# Substitutions in a minibinder against a bacterial DinB-like domain-containing protein

Target sequence: MSHEEMFVASLRNRIRAMNTLWERAISDMTLDQLNHHERPGVLPIAFSFSHYIRSQDQSISAIFLGEPPLWQQGSWAAKVGVAVDALGREETVEQMEHQRFGDLDAWKAYQAEVIARTSRVLDSLTADRLAEVVLPQLPPNMQQIFCALVIGPGAPLRRLDVLECFVYQHGLRHMGEVEHGRALVGLGGMTS

Starting binder: SKEEEIRETLAIFQELFDSGTTIKEVKAFALFMLAMPSGSGLLNADDIEAIFERAAREHLRRQ

Predicted starting complex, target first:
């Protein structure tokens, strides 16, 4: 196995392991636990799932497939019955704190479709594909995020950087919120 | 400033079109931009949509 093949396999395996943890994290939850809002200033677990899984959907769909996200294509906002359909730059703190799902099975079905789409993209990865530039630079609203620190100001964004920063690092960061939220509703941690 | 962010975002969409990216793909990238944190950004969803439509109109006019 070449060094390039080893790197591609490592990235694939890390993202799959991360997605396995996202599936495990919700597998023992009730809808009430997911939707629990402890107090002002604390985000419900439903926010962390909605925010991260939808952002994975956006990143994989846009950057690797040139498609709208599954969220839009499958009309998942209505199927899940979300209280808030804003994402990213449209989310206010009040919206984030009041996120909830109406249908847990619908959410799990959406999440499974996102993970499956991501898995198919991961299967097709090559070093050459990962090296491709997809944006000449990070958009203005992304100049202060983790990815900007990784690649440097004004640097081109490669498919590699999307997977490392917007899918992998982003998913691990929001998993920390889920672990905290699980403790608030009496569930165990997802020990790493 | 907001004007600078509009100009920079427009330039990104124009460069994507000039490199052969389809209108469907550039629209997907606009949605990607909306999904990301907005902590320091000045553009809202209406701004991003307007910039995309402006770039798409200019692209089609050049065809």
């Amino acid at each position: 196995m070449s060094h390039e093949e080893m790197f591609v396999a490592s990235l694939r395996n890390r993202i799959r392991a991360m997605n396995t943890l996202w599936e495990r994290a919700i597998s023992d939850m009730t809808l009430d636990q997911l939707n629990h809002h402890e107090r002002p200033g604390v985000l419900p677990i439903a926010f962390s799932f909605s925010h991260y899984i939808r952002s994975q959907d956006q990143s994989i769909s846009a950057i690797f497939l040139g498609e709208p996200p599954l969220w839009q294509q499958g009309s998942w906002a209505a199927k899940v019955g979300v209280a808030v359909d804003a994402l990213g730059r449209e989310e206010t703190v009040e919206q984030m704190e009041h996120q909830r799902f109406g249908d847990l099975d619908a959410w799990k079905a959406y999440q499974a479709e996102v993970i499956a789409r991501t898995s198919r993209v991961l299967d097709s990865l090559t070093a050459d594909r990962l090296a491709e530039v997809v944006l000449p630079q990070l958009p203005p609203n992304m100049q202060q995020i983790f990815c900007a620190l990784v690649i440097g100001p004004g640097a081109p964004l490669r498919r590699l950087d999307v997977l490392e920063c917007f899918v992998y690092q982003h998913g691990l960061r929001h998993m920390g919120e889920v672990e905290h939220g699980r403790a608030l509703v009496g569930l165990g941690g997802m020990t790493s | 400033s907001k004007e600078e962010e509009i100009r920079e975002t427009l330039a990104i969409f124009q460069e994507l079109f000039d490199s052969g990216t389809t209108i469907k793909e550039v629209k997907a990238f606009a949605l990607f931009m909306l999904a990301m944190p907005s902590g320091s950004g000045l553009l809202n969803a209406d701004d991003i949509e307007a910039i995309f439509e402006r770039a798409a109109r200019e692209h089609l006019r050049r065809q």

All structures and binding effects described here, however plausible, are computed rather than measured.

## M33V/S40D

Problem: Is M33V/S40D, in the binder's helix 2 and the following loop, an upgrade or a downgrade?

Solution: A predicted upgrade, and it becomes the running best. The starting design has no reliable placement on the target. Here Val33 rests against target Pro139, while Asp40 finds no lasting partner. The nonpolar contact suggests that valine helps, but neither substitution is tested alone.

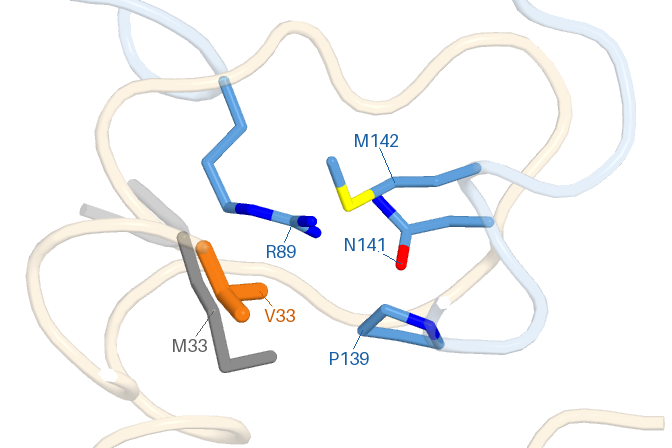
M33V, with the old side chain gray, the new one orange, and target Arg89, Pro139, Asn141 and Met142 blue. The close-ups each come from a single predicted structure, whose polar contacts are dashed; the description keeps to bonds found in a majority of the models.

## F32Q/S38D

Problem: Gain, loss or no change from F32Q/S38D, in the same helix and loop?

Solution: A predicted loss. Binder Phe32 lies against target Ser59, Ile63 and Phe166, and binder Ser38 touches target Arg89; the variant has no convincing bound structure. Polar glutamine probably suits the largely hydrophobic patch poorly, though Asp38 may share the blame.

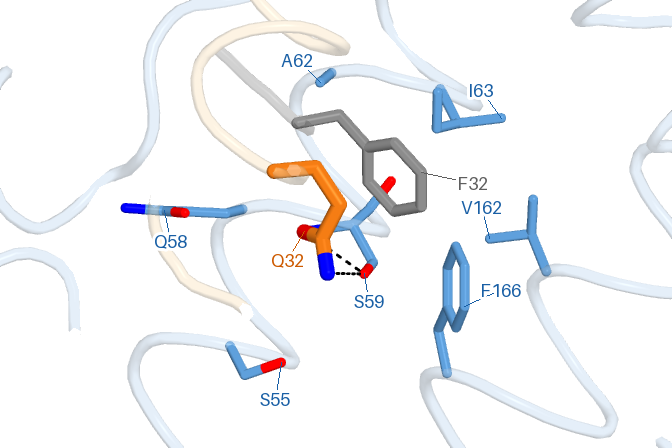
F32Q among target Ser59, Ile63, Val162 and Phe166.

## V33E

Problem: The budget covers only variants that improve binding. Does V33E, in helix 2, qualify?

Solution: It doesn't; predicted binding goes down. Val33 contacts target Pro139, whereas with glutamate the binder cannot be placed reliably. A likely reason is the cost of drawing a charged group out of water and against a nonpolar ring.

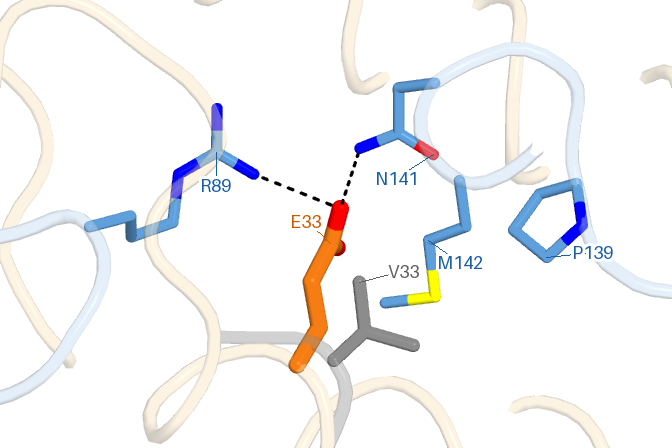
V33E near target Pro139, Asn141 and Met142.

## F32V

Problem: Would the binder bind better or worse after F32V in helix 2?

Solution: Worse, by prediction. Phe32 reaches target Ser59, Ile63 and Phe166, and with valine the docking becomes uncertain. Since valine is also hydrophobic, the patch seems to need the size or shape of the ring as well.

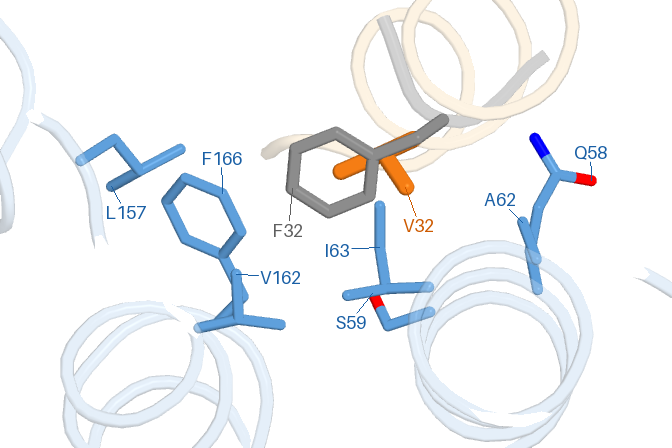
F32V facing target Ser59, Ile63, Val162 and Phe166.

## A45R

Problem: Is A45R, in helix 3, an upgrade or a downgrade?

Solution: Neither; it is predicted to be a sideways move, so alanine stays. Ala45 touches target Glu90, and arginine turns that contact into a salt bridge. The attraction may be offset by the cost of desolvating the charges and restraining a flexible side chain.

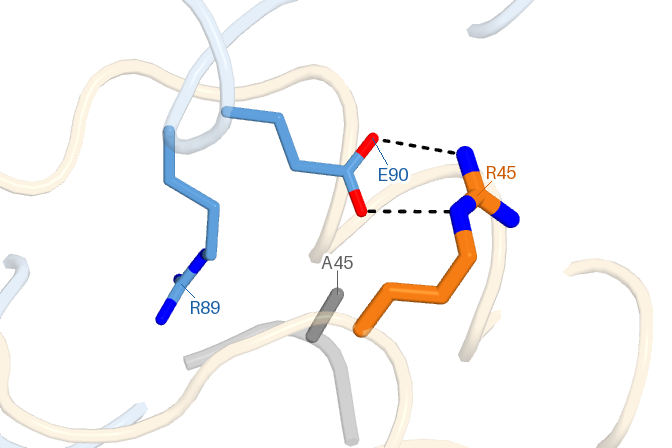
A45R beside target Arg89 and Glu90.

## A28R

Problem: Gain, loss or no change from A28R in helix 2?

Solution: Essentially no change is predicted, and the running best stands. Ala28 sits against target Ala62 and Gly66. Arginine keeps the Gly66 contact and hydrogen-bonds to its backbone, but gives up Ala62, which looks like an even trade.

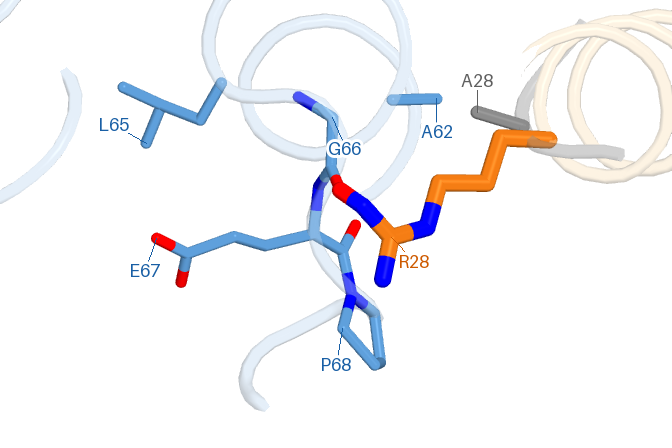
A28R alongside target Ala62, Gly66 and Glu67.

## L34P

Problem: If only improved binders are worth making, does L34P in helix 2 qualify?

Solution: It doesn't; computed binding falls. Leu34 touches target Arg89 and shares a backbone hydrogen bond with it, while the proline variant yields no trustworthy complex. Proline lacks an amide hydrogen and restricts the backbone, so it probably distorts this end of the helix.

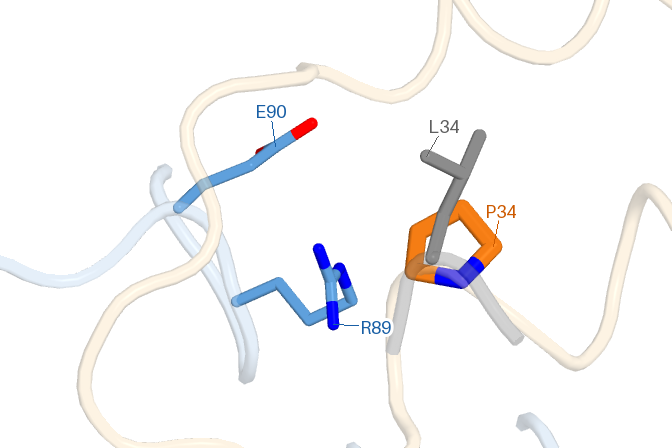
L34P next to target Arg89 and Glu90.

## L31G

Problem: Would binding be better or worse after L31G in helix 2?

Solution: Better, according to the prediction, and Gly31 joins the running best. Both leucine and glycine hydrogen-bond to target Gln58 through their backbone, and binder Leu34 loses its packing against target Arg89. These contacts do not explain the gain, particularly as glycine usually destabilizes a helix.

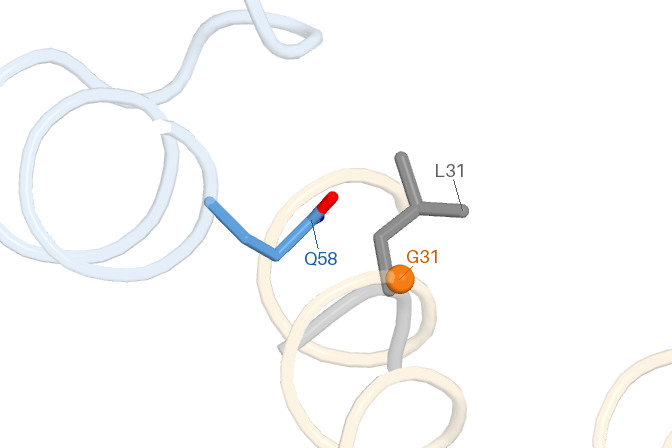
L31G opposite target Gln58.

## M36Q

Problem: Is M36Q, in the loop after helix 2, an upgrade or a downgrade?

Solution: A computed upgrade, which is carried forward. Like methionine, Gln36 lies against target Met142 and Phe166 and makes a backbone hydrogen bond with target Arg89. Elsewhere, binder Phe29 loses contact with target Leu135. Glutamine offers similar reach with a polar tip, but the contacts show no clear reason for its advantage.

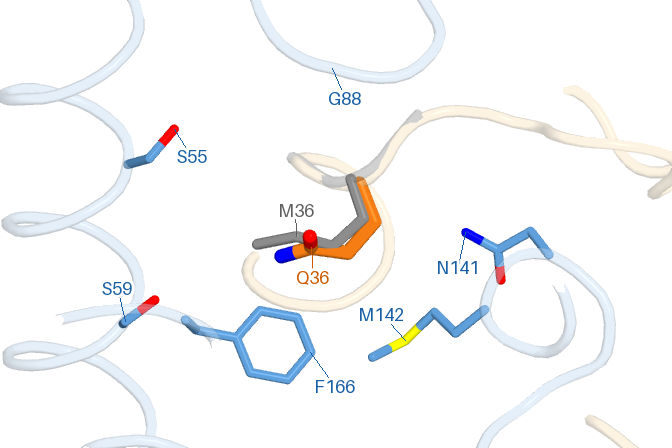
M36Q with target Gly88, Asn141, Met142 and Phe166.

## E5Q/F32L

Problem: Gain, loss or no change from E5Q/F32L, in helices 1 and 2?

Solution: A large predicted loss. Binder Glu5 touches target Pro140, and binder Phe32 nestles among target Ser59, Ile63, Met142 and Phe166; after the substitutions, no dependable binding mode remains. Given F32V, removing the aromatic ring is the likelier cause, although the effect of E5Q cannot be separated out.

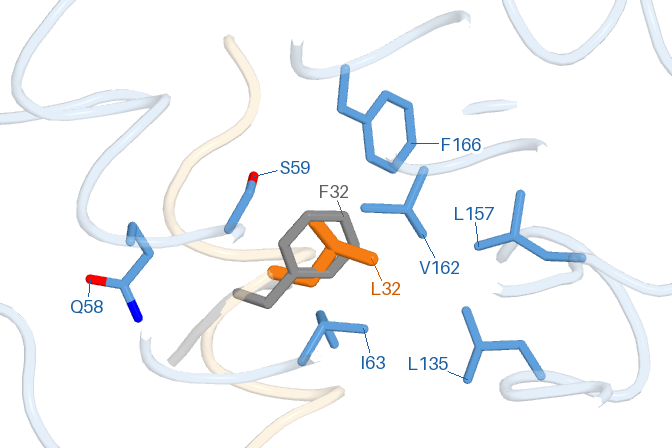
F32L amid target Ser59, Ile63, Val162 and Phe166.

## L34A/D40G

Problem: Only gains in binding fit the budget. Does L34A/D40G, in helix 2 and the following loop, qualify?

Solution: It qualifies; predicted binding goes up, and both substitutions are kept. Leu34 by now only grazes target Leu87, Gly88 and Arg89, and alanine just brushes Arg89. Asp40 has come to touch and hydrogen-bond to target Gln144, whereas glycine merely skims target Pro140, Asn141 and Gln144.

Other contacts shift too. Binder Glu8, Leu16 and Phe29 now meet target Pro140, Pro136 and Val134, respectively, while binder Ala28 leaves target Glu67 and binder Pro37 loses a backbone hydrogen bond to target Asn141. The smaller residues may let the binder settle better against this target loop, though neither can be credited alone.

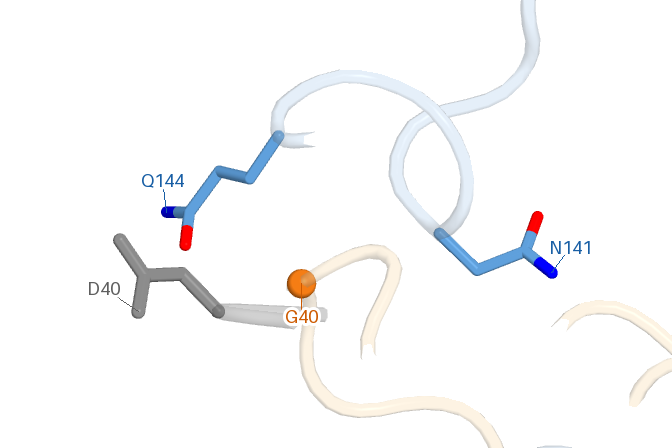
D40G near target Asn141 and Gln144.

## K24Q

Problem: Would the binder hold on better or worse after K24Q in helix 2?

Solution: Neither; binding is expected to be similar, and lysine stays. Lys24 forms a salt bridge with target Glu67, while glutamine hydrogen-bonds to the backbone of target Gly66. One polar interaction apparently stands in for the other.

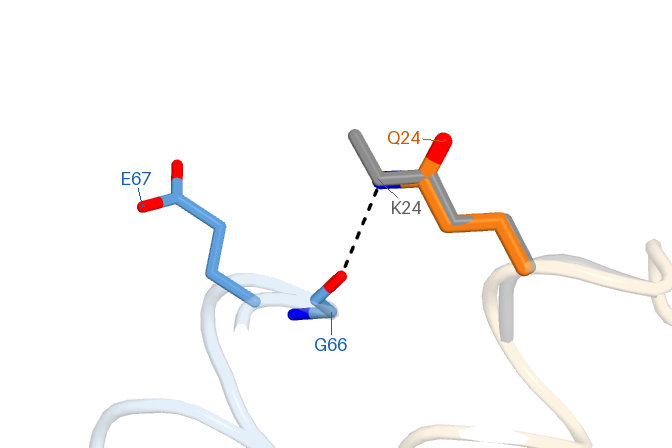
K24Q beside target Gly66 and Glu67.

## E8I

Problem: Is E8I, in helix 1, an upgrade or a downgrade?

Solution: A sideways move in predicted binding, so it is not adopted. Either side chain leans on target Pro140, suggesting that this contact needs no charge. Around target Arg89, binder Ala45 gains a contact and Glu49 a salt bridge, while binder Leu43 and Asn44 lose backbone hydrogen bonds. These shifts may cancel.

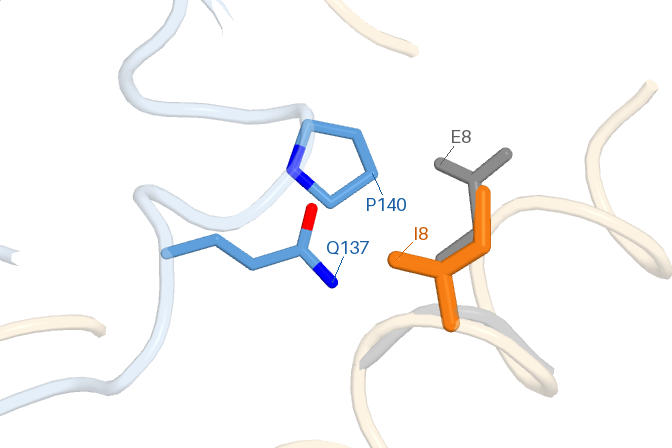
E8I with target Gln137 and Pro140.

## F29R

Problem: Gain, loss or no change from F29R in helix 2?

Solution: A predicted gain, giving a new running best. Phe29 contacts target Ile63 and Val134. Arginine lets go of Ile63 but stays against Val134 and hydrogen-bonds to its backbone. Binder Val33 also picks up target Leu135, while binder Asn44 loses its backbone hydrogen bond to target Arg89. The added interactions plausibly outweigh these losses and any repulsion from nearby target Arg159.

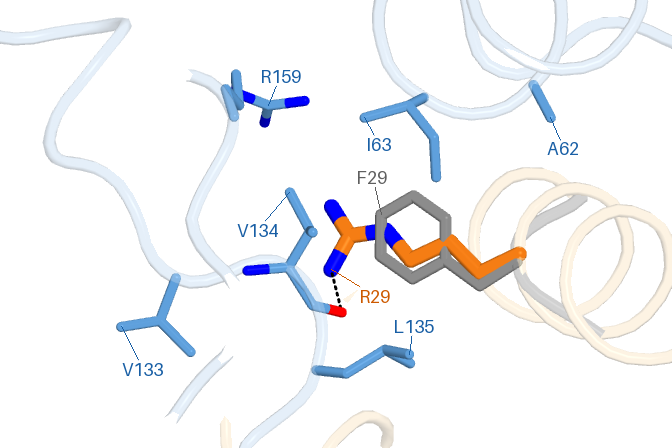
F29R among target Ile63, Val134, Leu135 and Arg159.

## R29M/V33A

Problem: With funds only for stronger binders, does R29M/V33A in helix 2 qualify?

Solution: It doesn't; modelled binding drops. Met29 touches target Ile63 and Val134 but lacks arginine's hydrogen bond. Ala33 keeps a backbone hydrogen bond to target Asn141 while losing valine's contacts with target Leu135, Pro139 and Met142. Binder Gly31 also loses its bond to target Gln58. Either substitution could be responsible, and removing the like charge near target Arg159 evidently does not compensate.

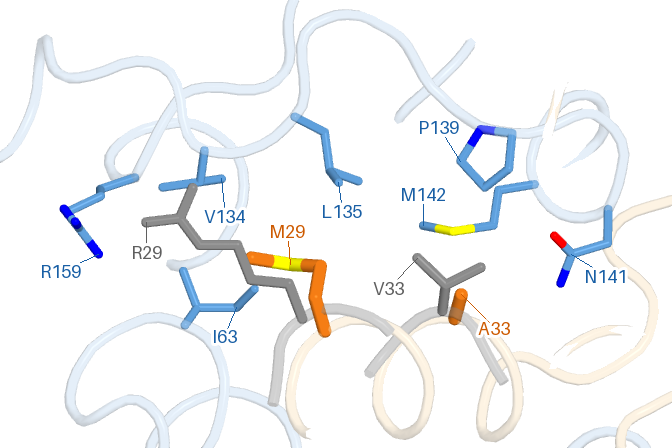
R29M/V33A with target Ile63, Val134, Leu135, Pro139 and Met142.

## Q36K

Problem: Would the binder bind better or worse after Q36K in the loop following helix 2?

Solution: Far worse, the prediction says. Gln36 rests on target Met142 and Phe166, and the lysine variant finds no credible placement. Since uncharged methionine and glutamine both fit, the likely trouble is a positive charge beside these nonpolar residues.

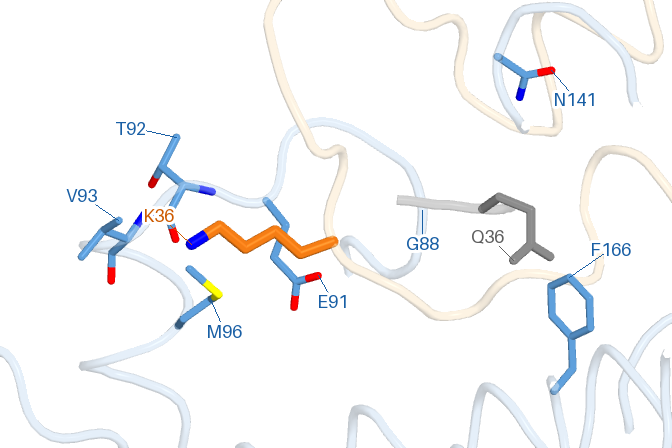
Q36K laid onto the earlier design's pose, with target Gly88, Glu91, Asn141 and Phe166.

## L16V

Problem: Is L16V, in helix 1, an upgrade or a downgrade?

Solution: A steep predicted downgrade, so leucine stays. Leu16 contacts target Pro136, and with valine the bound arrangement is no longer well defined. Shorter, β-branched valine may miss the proline or weaken the helix, though this contact alone hardly explains so large an effect.

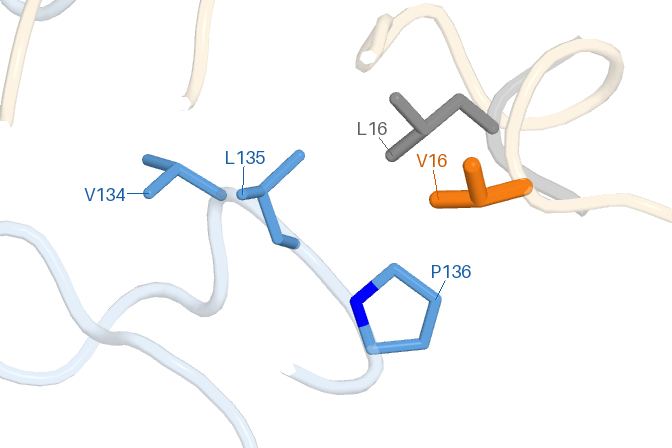
L16V laid onto the earlier design's pose, with target Val134, Leu135 and Pro136.

## F29R/L31G/V33/L34A/M36Q/S40G in the final design

The overall best is the variant that adds F29R. Relative to the start it carries F29R/L31G/M33V/L34A/M36Q/S40G, and its predicted binding is far better.

Final binder: SKEEEIRETLAIFQELFDSGTTIKEVKARAGFVAAQPSGGGLLNADDIEAIFERAAREHLRRQ

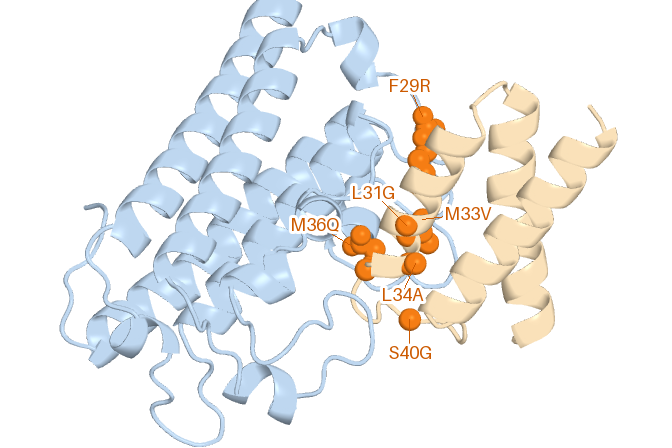
The whole final complex, with the target pale blue, the binder pale orange and the side chains that differ from the start as orange spheres.

## What this target wants from a binder

The predictions favor a hydrophobic core on binder helix 2: phenylalanine at 32 against target Ser59, Ile63, Met142, Val162 and Phe166, and valine at 33 against target Leu135, Pro139 and Met142. Around it, they prefer arginine at 29, reaching the backbone of target Val134, uncharged glutamine at 36, and leucine at 16 against target Pro136. Small residues do well at binder positions 31, 34 and 40, the last two tested only together.

The computed results argue against smaller or polar residues at 32, glutamate at 33, proline at 34, lysine at 36, valine at 16, and the R29M/V33A pair. Binder positions 8, 24, 28 and 45 tolerate the substitutions tried, but a new salt bridge or hydrogen bond there brings no predicted benefit.